# An antibody Fv against a DUF1871 protein, replacement by replacement

The target was a DUF1871 domain-containing protein from Domibacillus: MNETAQLNFALADVLQAFDPYKAGEGFYETEMADAIFAVHQQEDAVQLAAEIRRIYEHSFDEPMPGGNPIKLAETLLVIKNNSSCSL

The starting Fv, numbered sequentially along each chain, was: VH: QVQLVQSGAEVKKPGASVKVSCKASGYTFTDYVIHWVRQAPGQGLEWMGYILPDSGETKYNEKFKGKATMTSDTSASTAYMELSSLRSDDTAVYYCARRDLLSDRFLGYWGQGTTVTVSS VL: DIVMTQSPSTLSASVGDRVTITCKASQSVGKRLAWYQQKPGKAPKLLISDASSLQSGVPSRFSGSGSGTEFTLTISSLQPDDFATYFCQQRTNGTSTFGQGTKLEIK

A model of the two together, with the target as the first chain:
Amino acid sequence: MNETAQLNFALADVLQAFDPYKAGEGFYETEMADAIFAVHQQEDAVQLAAEIRRIYEHSFDEPMPGGNPIKLAETLLVIKNNSSCSL
Amino acid sequence: QVQLVQSGAEVKKPGASVKVSCKASGYTFTDYVIHWVRQAPGQGLEWMGYILPDSGETKYNEKFKGKATMTSDTSASTAYMELSSLRSDDTAVYYCARRDLLSDRFLGYWGQGTTVTVSS
Amino acid sequence: DIVMTQSPSTLSASVGDRVTITCKASQSVGKRLAWYQQKPGKAPKLLISDASSLQSGVPSRFSGSGSGTEFTLTISSLQPDDFATYFCQQRTNGTSTFGQGTKLEIK
Repeated sequence: MNETAQLNFALADVLQAFDPYKAGEGFYETEMADAIFAVHQQEDAVQLAAEIRRIYEHSFDEPMPGGNPIKLAETLLVIKNNSSCSL
Repeated sequence: QVQLVQSGAEVKKPGASVKVSCKASGYTFTDYVIHWVRQAPGQGLEWMGYILPDSGETKYNEKFKGKATMTSDTSASTAYMELSSLRSDDTAVYYCARRDLLSDRFLGYWGQGTTVTVSS
Repeated sequence: DIVMTQSPSTLSASVGDRVTITCKASQSVGKRLAWYQQKPGKAPKLLISDASSLQSGVPSRFSGSGSGTEFTLTISSLQPDDFATYFCQQRTNGTSTFGQGTKLEIK
């Protein structure tokens, strides 16, 4: 498994636990894929959280419970940033 | 078990207001939007709008802006819809509803309905 | 606003019949369509979500199909409990509209 695939797997692991609409396991496959793409495009946690919120709200057509997922976005960016270089 | 229990029937005169309640149980009230749907006598269903109790965020069908006001009380797990300046054509059954557990947008849980009658 | 038009408005049928109810949207709604059953004096009951996904506890004789602008609800073998009014609902871009309803009557 190459480094990009390992990173995406780690991001998916975190996103799999994110269930803002209480819809259950497996419900968010498309949203998770789009969120992973957004992680690769964003470097700012606030902007990433807003993009993740837009992705999930598009599917549910309801405001996301809990608001902008800032803590999730911070976690995802830490994972991405750690994958690029170790000290 | 998810339940939505609504307040009882109301009879009002034109120009009055009414506040319908919807008490939720069996789930975390702040996790789900509450929708309001009306049904005039012998008519179909009309979506009125929703409220997310977590933030108080609302969305209204344009037809009901200025007529309906949706609020919630998270400490009582209760959503409210107030109808103002009542007219005889506001006579209807009003339902609260919540998204189904496994659906992304469609309403699987409904209150029993509240009949509002506006008569002169 | 997306207008949902159901046909027929009233349908007479016998127990055991196969019945089909159609819902047409004035513009594409993808698969964002649900079907509800309502009996007099009762709240609507969700039967099918996302055009074809049968809800838990709904008999397998019910099925839905379609996408875009044209959708069908089919009852493969009508039972006495199925005489009711049926509504389609679209929900796209934060707005929602219901069809005007189809009343399914005995005979």

All structures and outcomes here were computed predictions, untested by experiment.

## Around target P63 and E62

The first step changed VH L to D at position 52 and L to A at position 101. VH L52 had rested against target P63 and P65, while VH L101 only grazed target K22 and A23. Following these replacements, the target was predicted to be bound less well than by the starting design. The variant could not be placed reliably, so its contacts were unknown. A charged aspartate probably suited the nonpolar proline rings poorly.

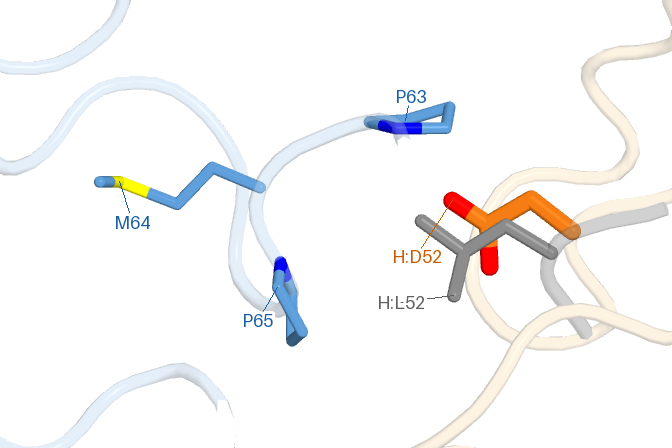
VH L to D at position 52 near target P63, M64 and P65, with the old side chain gray, the new one orange and target residues blue. Here and below, any dashes link polar atoms that lie close in one sampled model; a bond that most other predictions lack is treated as absent in the text.

The next step altered the same VH leucines, with L to I at position 52 and L to Q at position 101. The pair registered as a predicted regression from the starting design, again without a dependable binding geometry. Isoleucine is as nonpolar as leucine but branches nearer the backbone, so shape may have mattered, although the glutamine could also have been responsible.

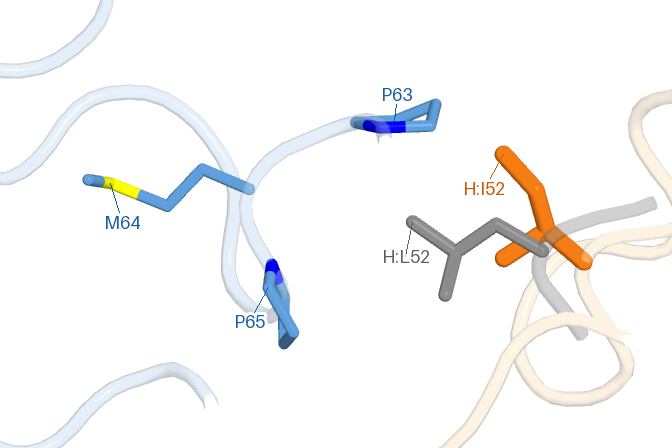
VH L to I at position 52, beside target P63, M64 and P65.

Then came VH T to I at position 30 and H to K at position 35. VH T30 had brushed target P65, and VH H35 had hydrogen-bonded to target E62. As a result of these replacements, predicted affinity decreased, and the new contacts were unresolved. Lysine complements glutamate in charge, but perhaps could not reproduce the geometry of the histidine's bond.

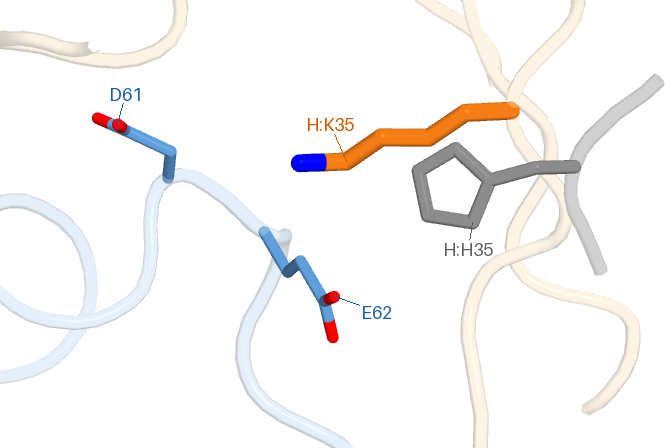
VH H to K at position 35, with target D61 and E62.

## Around target K22

One step combined VH D to W at position 31 with VL R to Q at position 32. The aspartate had formed a salt bridge with target K22, and the arginine a hydrogen bond with target H58. Following these replacements, binding was expected to be weaker than in the best design so far, still the original. No trustworthy complex emerged. Losing the negative charge beside the lysine was one plausible cost.

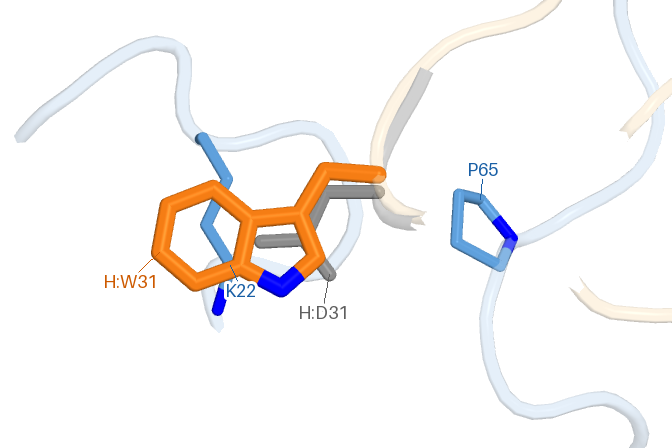
VH D to W at position 31, with target K22 and P65.

Another step changed VH Y to K at position 32 and L to K at position 52. The tyrosine had lain against target K22, and the leucine against target P63 and P65. This was a computed setback from the best design so far, with no reliable placement. Either lysine could have been unfavorable, since one faced a like charge and the other a nonpolar surface.

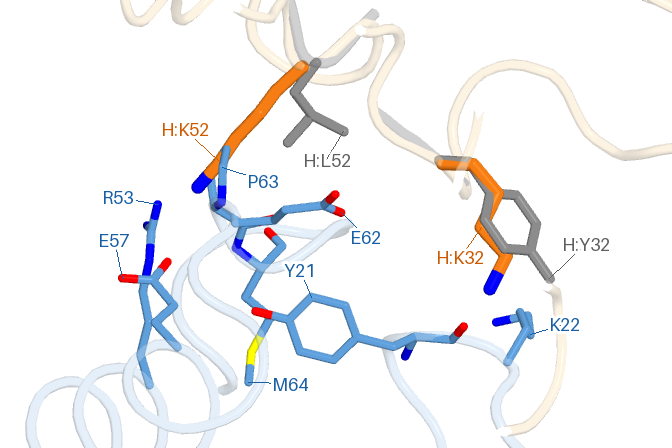
VH Y to K at position 32 and L to K at position 52, overlaid on the earlier design's pose near target Y21, K22 and P63.

## Target D61, E62 and their surroundings

VH L to V at position 102 was paired with VL R to F at position 91. The leucine had scarcely reached target F27, whereas the arginine had made salt bridges with target D61 and E62 and a hydrogen bond to the D61 backbone. As a result of the pair, modelled affinity fell, leaving no credible contacts to inspect. A wholly nonpolar ring probably made a poor neighbor for these acids.

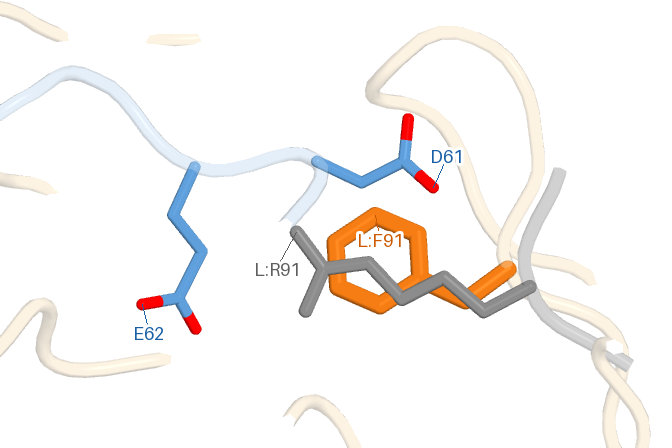
VL R to F at position 91, beside target D61 and E62.

The following step made VH Y to K at position 50, VH E to Q at position 57 and VL R to Y at position 91. Both VH residues had touched target P63, the glutamate also pairing with target R53, while VL R91 had engaged target D61 and E62. With these replacements, the target was predicted to be held less well than by the best design so far. The arrangement was uncertain, and lost proline packing could not be separated from lost charge pairing as a cause.

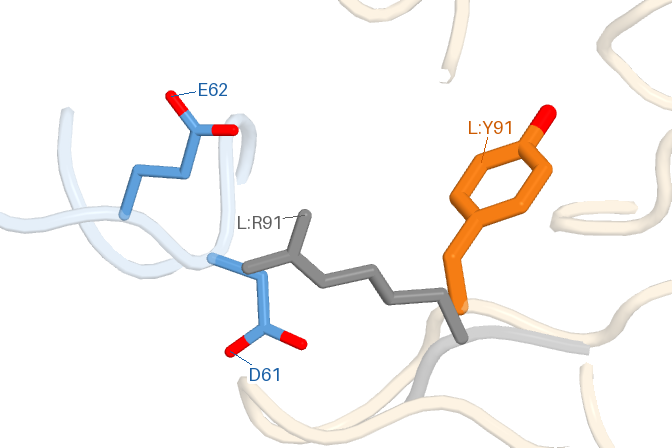
VL R to Y at position 91, overlaid on the earlier design's pose beside target D61 and E62.

Next were VH D to R at position 31 and E to T at position 57, where the old residues had formed salt bridges with target K22 and R53, respectively. The variant marked a predicted decline from the best design so far and had no well-defined placement. Removing both acids, and setting an arginine near target K22, probably worsened the charge match.

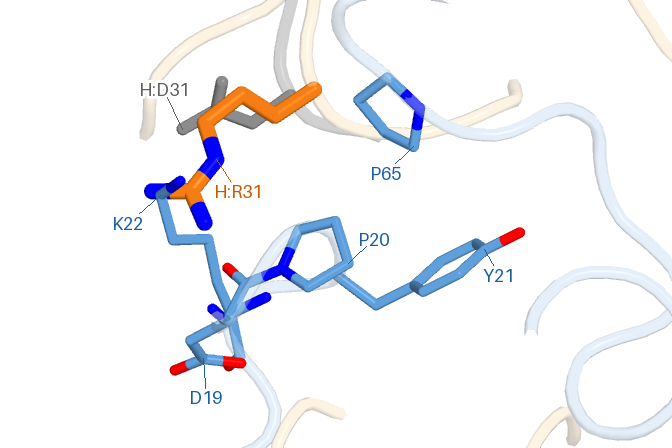
VH D to R at position 31, overlaid on the earlier design's pose near target D19, Y21 and K22.

VH R to I at position 99 came with VL G to R at position 94. VH R99 had leaned on target Y21 and F60, hydrogen-bonded to the Y21 backbone and formed a salt bridge with target E62. The VL G94 backbone had bonded to target D61. As a result of these replacements, computed affinity dropped, and no clear binding mode remained. Isoleucine could not supply arginine's polar bonds, and losing glycine may have strained the VL loop.

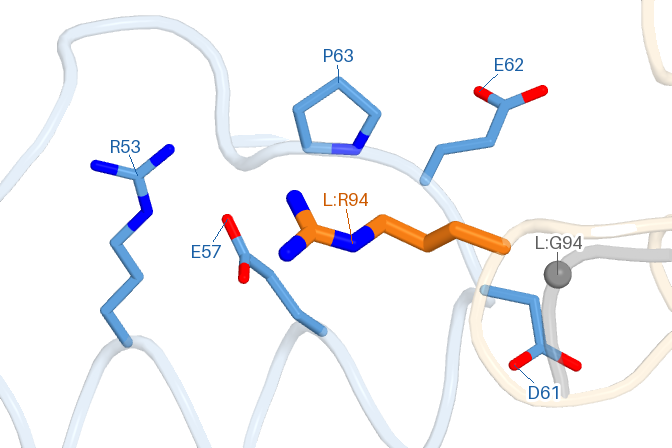
VL G to R at position 94, near target D61, E62 and P63.

A related step made VH R to N at position 99 and VL R to I at position 32, removing the same VH arginine and the VL partner of target H58. Following this, the target was expected to be bound more weakly than by the best design so far. Contacts could not be assigned, but asparagine was likely too short to span target Y21, F60 and E62.

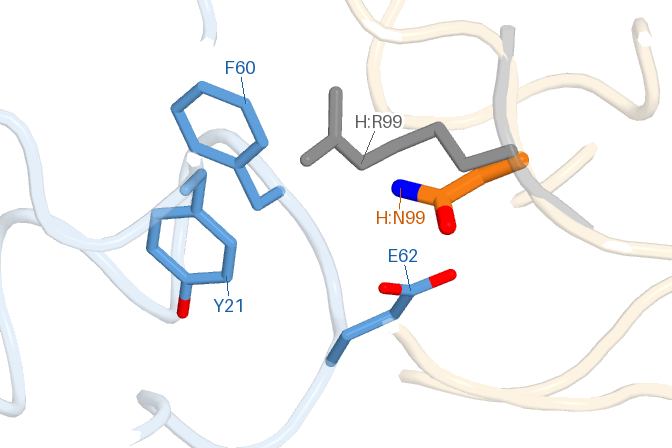
VH R to N at position 99, overlaid on the earlier design's pose with target Y21, F60 and E62.

## CDR-H3 and the neighboring loops

In VH, D to Y at position 104 accompanied R to N at position 105. The aspartate had sat against target F27 and F60. The arginine had touched target S59 and F60, bonded to the backbone of target H58 and S59, and paired with target D61. This step was a predicted improvement on the best design so far, and both replacements were carried forward.

VH Y104 contacted target F27, E31, S59 and F60 and hydrogen-bonded to E31, while VH N105 lay against target F60. VL R32 gained contacts with target S59 and the H58 backbone, and VL R91 lost its packing and salt bridge with target D61. An aromatic ring with a polar tip plausibly suited the phenylalanines and glutamate better than an acid did, though neither replacement was tested alone.

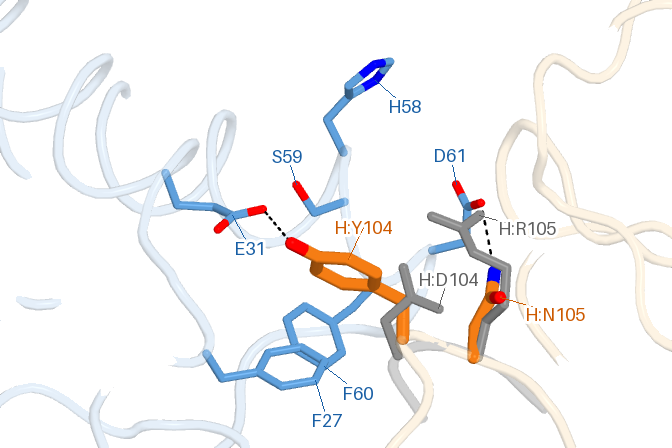
VH D to Y at position 104 and R to N at position 105, with target F27, E31, S59, F60 and D61.

On that design came VH L to M at position 52, L to A at position 101 and L to S at position 102. VH L52 had covered target P63 and P65; the other leucines had only skimmed target K22, A23 and F27 between them. As a result, predicted affinity increased, and all three were kept.

VH M52 retained both prolines, the smaller residues stayed marginal, and VH R99 gained packing against target E62. These similar contacts did little to explain the gain. Flexible, nonpolar methionine may have fitted where aspartate, isoleucine and lysine had not. The same alanine had appeared in the first step, showing why a losing combination does not condemn each member.

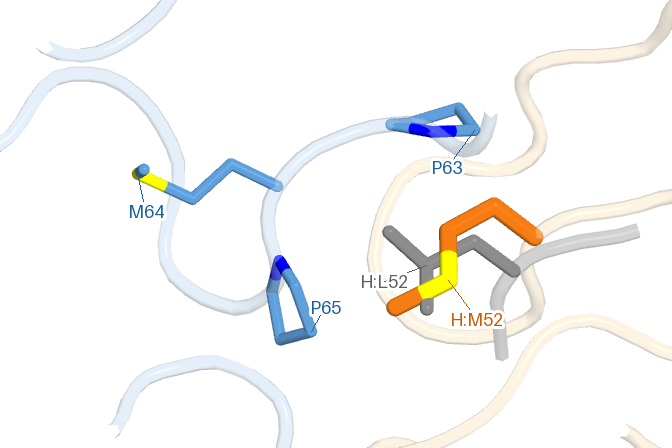
VH L to M at position 52, beside target P63, M64 and P65.

VH Y to F at position 32 was then joined by VL R to H at position 91. The tyrosine had rested on target K22, and the arginine by now only hydrogen-bonded to the target D61 backbone. Following these replacements, the target was predicted to be bound better than by the best design so far, and both were retained.

VH F32 stayed against target K22, and VL H91 settled against target D61. The VL N93 backbone regained a bond to that aspartate, while VH R99 lost its packing with target E62 and VL R32 its bond to the target H58 backbone. Compact, polar histidine may have suited this acidic spot better than phenylalanine or tyrosine, though those were tried in a different background.

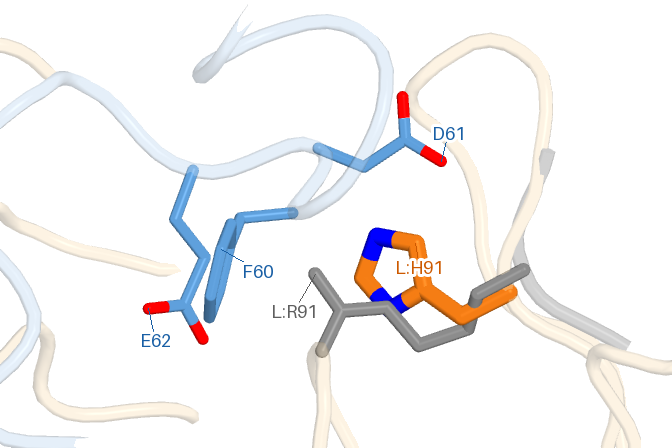
VL R to H at position 91, with target F60, D61 and E62.

The next VH replacements were D to E at position 54, Y to K at position 104 and N to R at position 105. VH D54 had bonded to the target G66 backbone, VH Y104 had spanned target F27, E31, S59 and F60, and VH N105 had touched target F60 and bonded to its backbone. The set was a modelled regression from the best design so far and was dropped.

VH E54 kept the backbone bond. VH K104 formed a salt bridge with target E31, bonded to the target F27 backbone and touched target S59 and F60. VH R105 recovered its original polar contacts, and VL H91 bonded to the target D61 backbone. These gains perhaps failed to repay the lost aromatic packing and the cost of stripping water from charged groups.

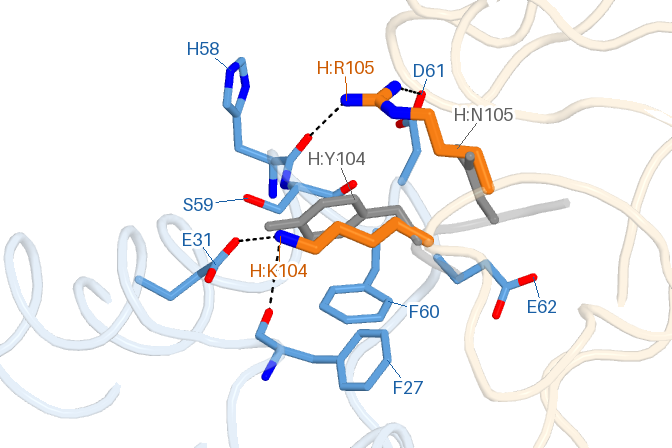
VH Y to K at position 104 and N to R at position 105, with target F27, E31, S59, F60 and D61.

Another VH step made R to K at position 99, Y to S at position 104 and N to R at position 105. All three old residues had contacted target F60, with the arginine also reaching target Y21 and E62, and the tyrosine target F27, E31 and S59. As a result, predicted affinity fell far below that of the best design so far, and the complex could no longer be modelled with confidence. Losing both the tyrosine ring and arginine's flat, hydrogen-bonding tip probably undermined the interface around target F60.

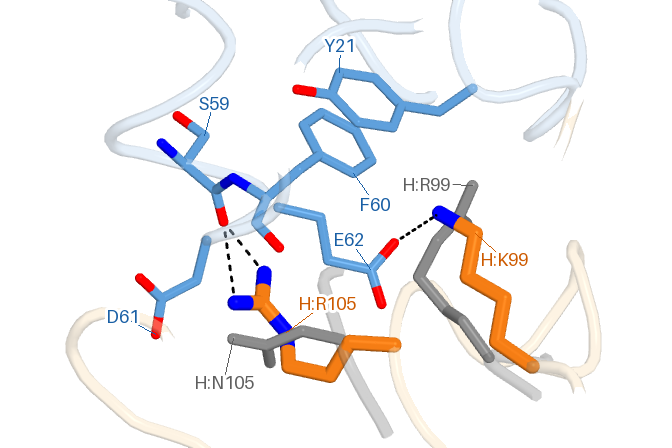
VH R to K at position 99 and N to R at position 105, with target Y21, F60, D61 and E62.

## The whole interface

The best design overall carried VH F32, M52, A101, S102, Y104 and N105, plus VL H91. It was predicted to bind far better than the start, with moderate confidence in its interface.

Its sequence was: VH: QVQLVQSGAEVKKPGASVKVSCKASGYTFTDFVIHWVRQAPGQGLEWMGYIMPDSGETKYNEKFKGKATMTSDTSASTAYMELSSLRSDDTAVYYCARRDASSYNFLGYWGQGTTVTVSS VL: DIVMTQSPSTLSASVGDRVTITCKASQSVGKRLAWYQQKPGKAPKLLISDASSLQSGVPSRFSGSGSGTEFTLTISSLQPDDFATYFCQQHTNGTSTFGQGTKLEIK

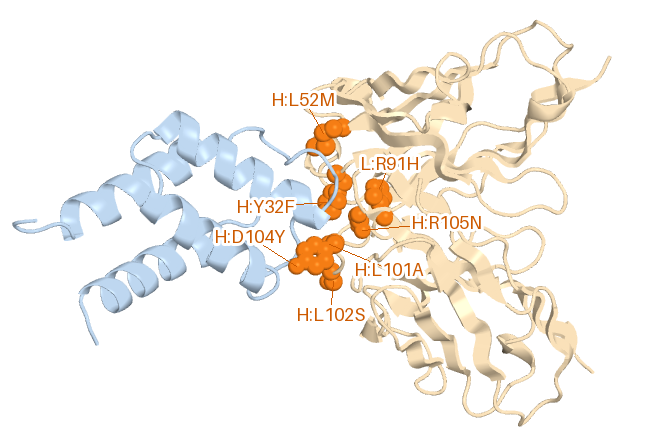
The whole final complex, with the target pale blue, the binder pale orange and side chains that differ from the start as orange spheres.

The predictions favored an interface built around target F60 to P65, although replacements always came in groups, so individual preferences remained inferences. In VH, they favored arginine at 99 to link target Y21, F60 and E62, histidine at 35 to bond with E62, and tyrosine at 104 with neutral asparagine at 105 over the target's phenylalanines. The target's prolines were best served by VH Y50 and a flexible, nonpolar residue at VH 52, flanked by acids at VH 54 and 57 for the target G66 backbone and R53.

Target K22 was best matched by VH D31 and an aromatic ring at VH 32, and target D61 by VL H91 and the backbone of VL 93 and 94. Small side chains sufficed at VH 101 and 102. The predictions argued against charge at VH 52, positive residues beside target K22, phenylalanine or tyrosine at VL 91, replacing VH R99, and trading aromatic packing for extra salt bridges.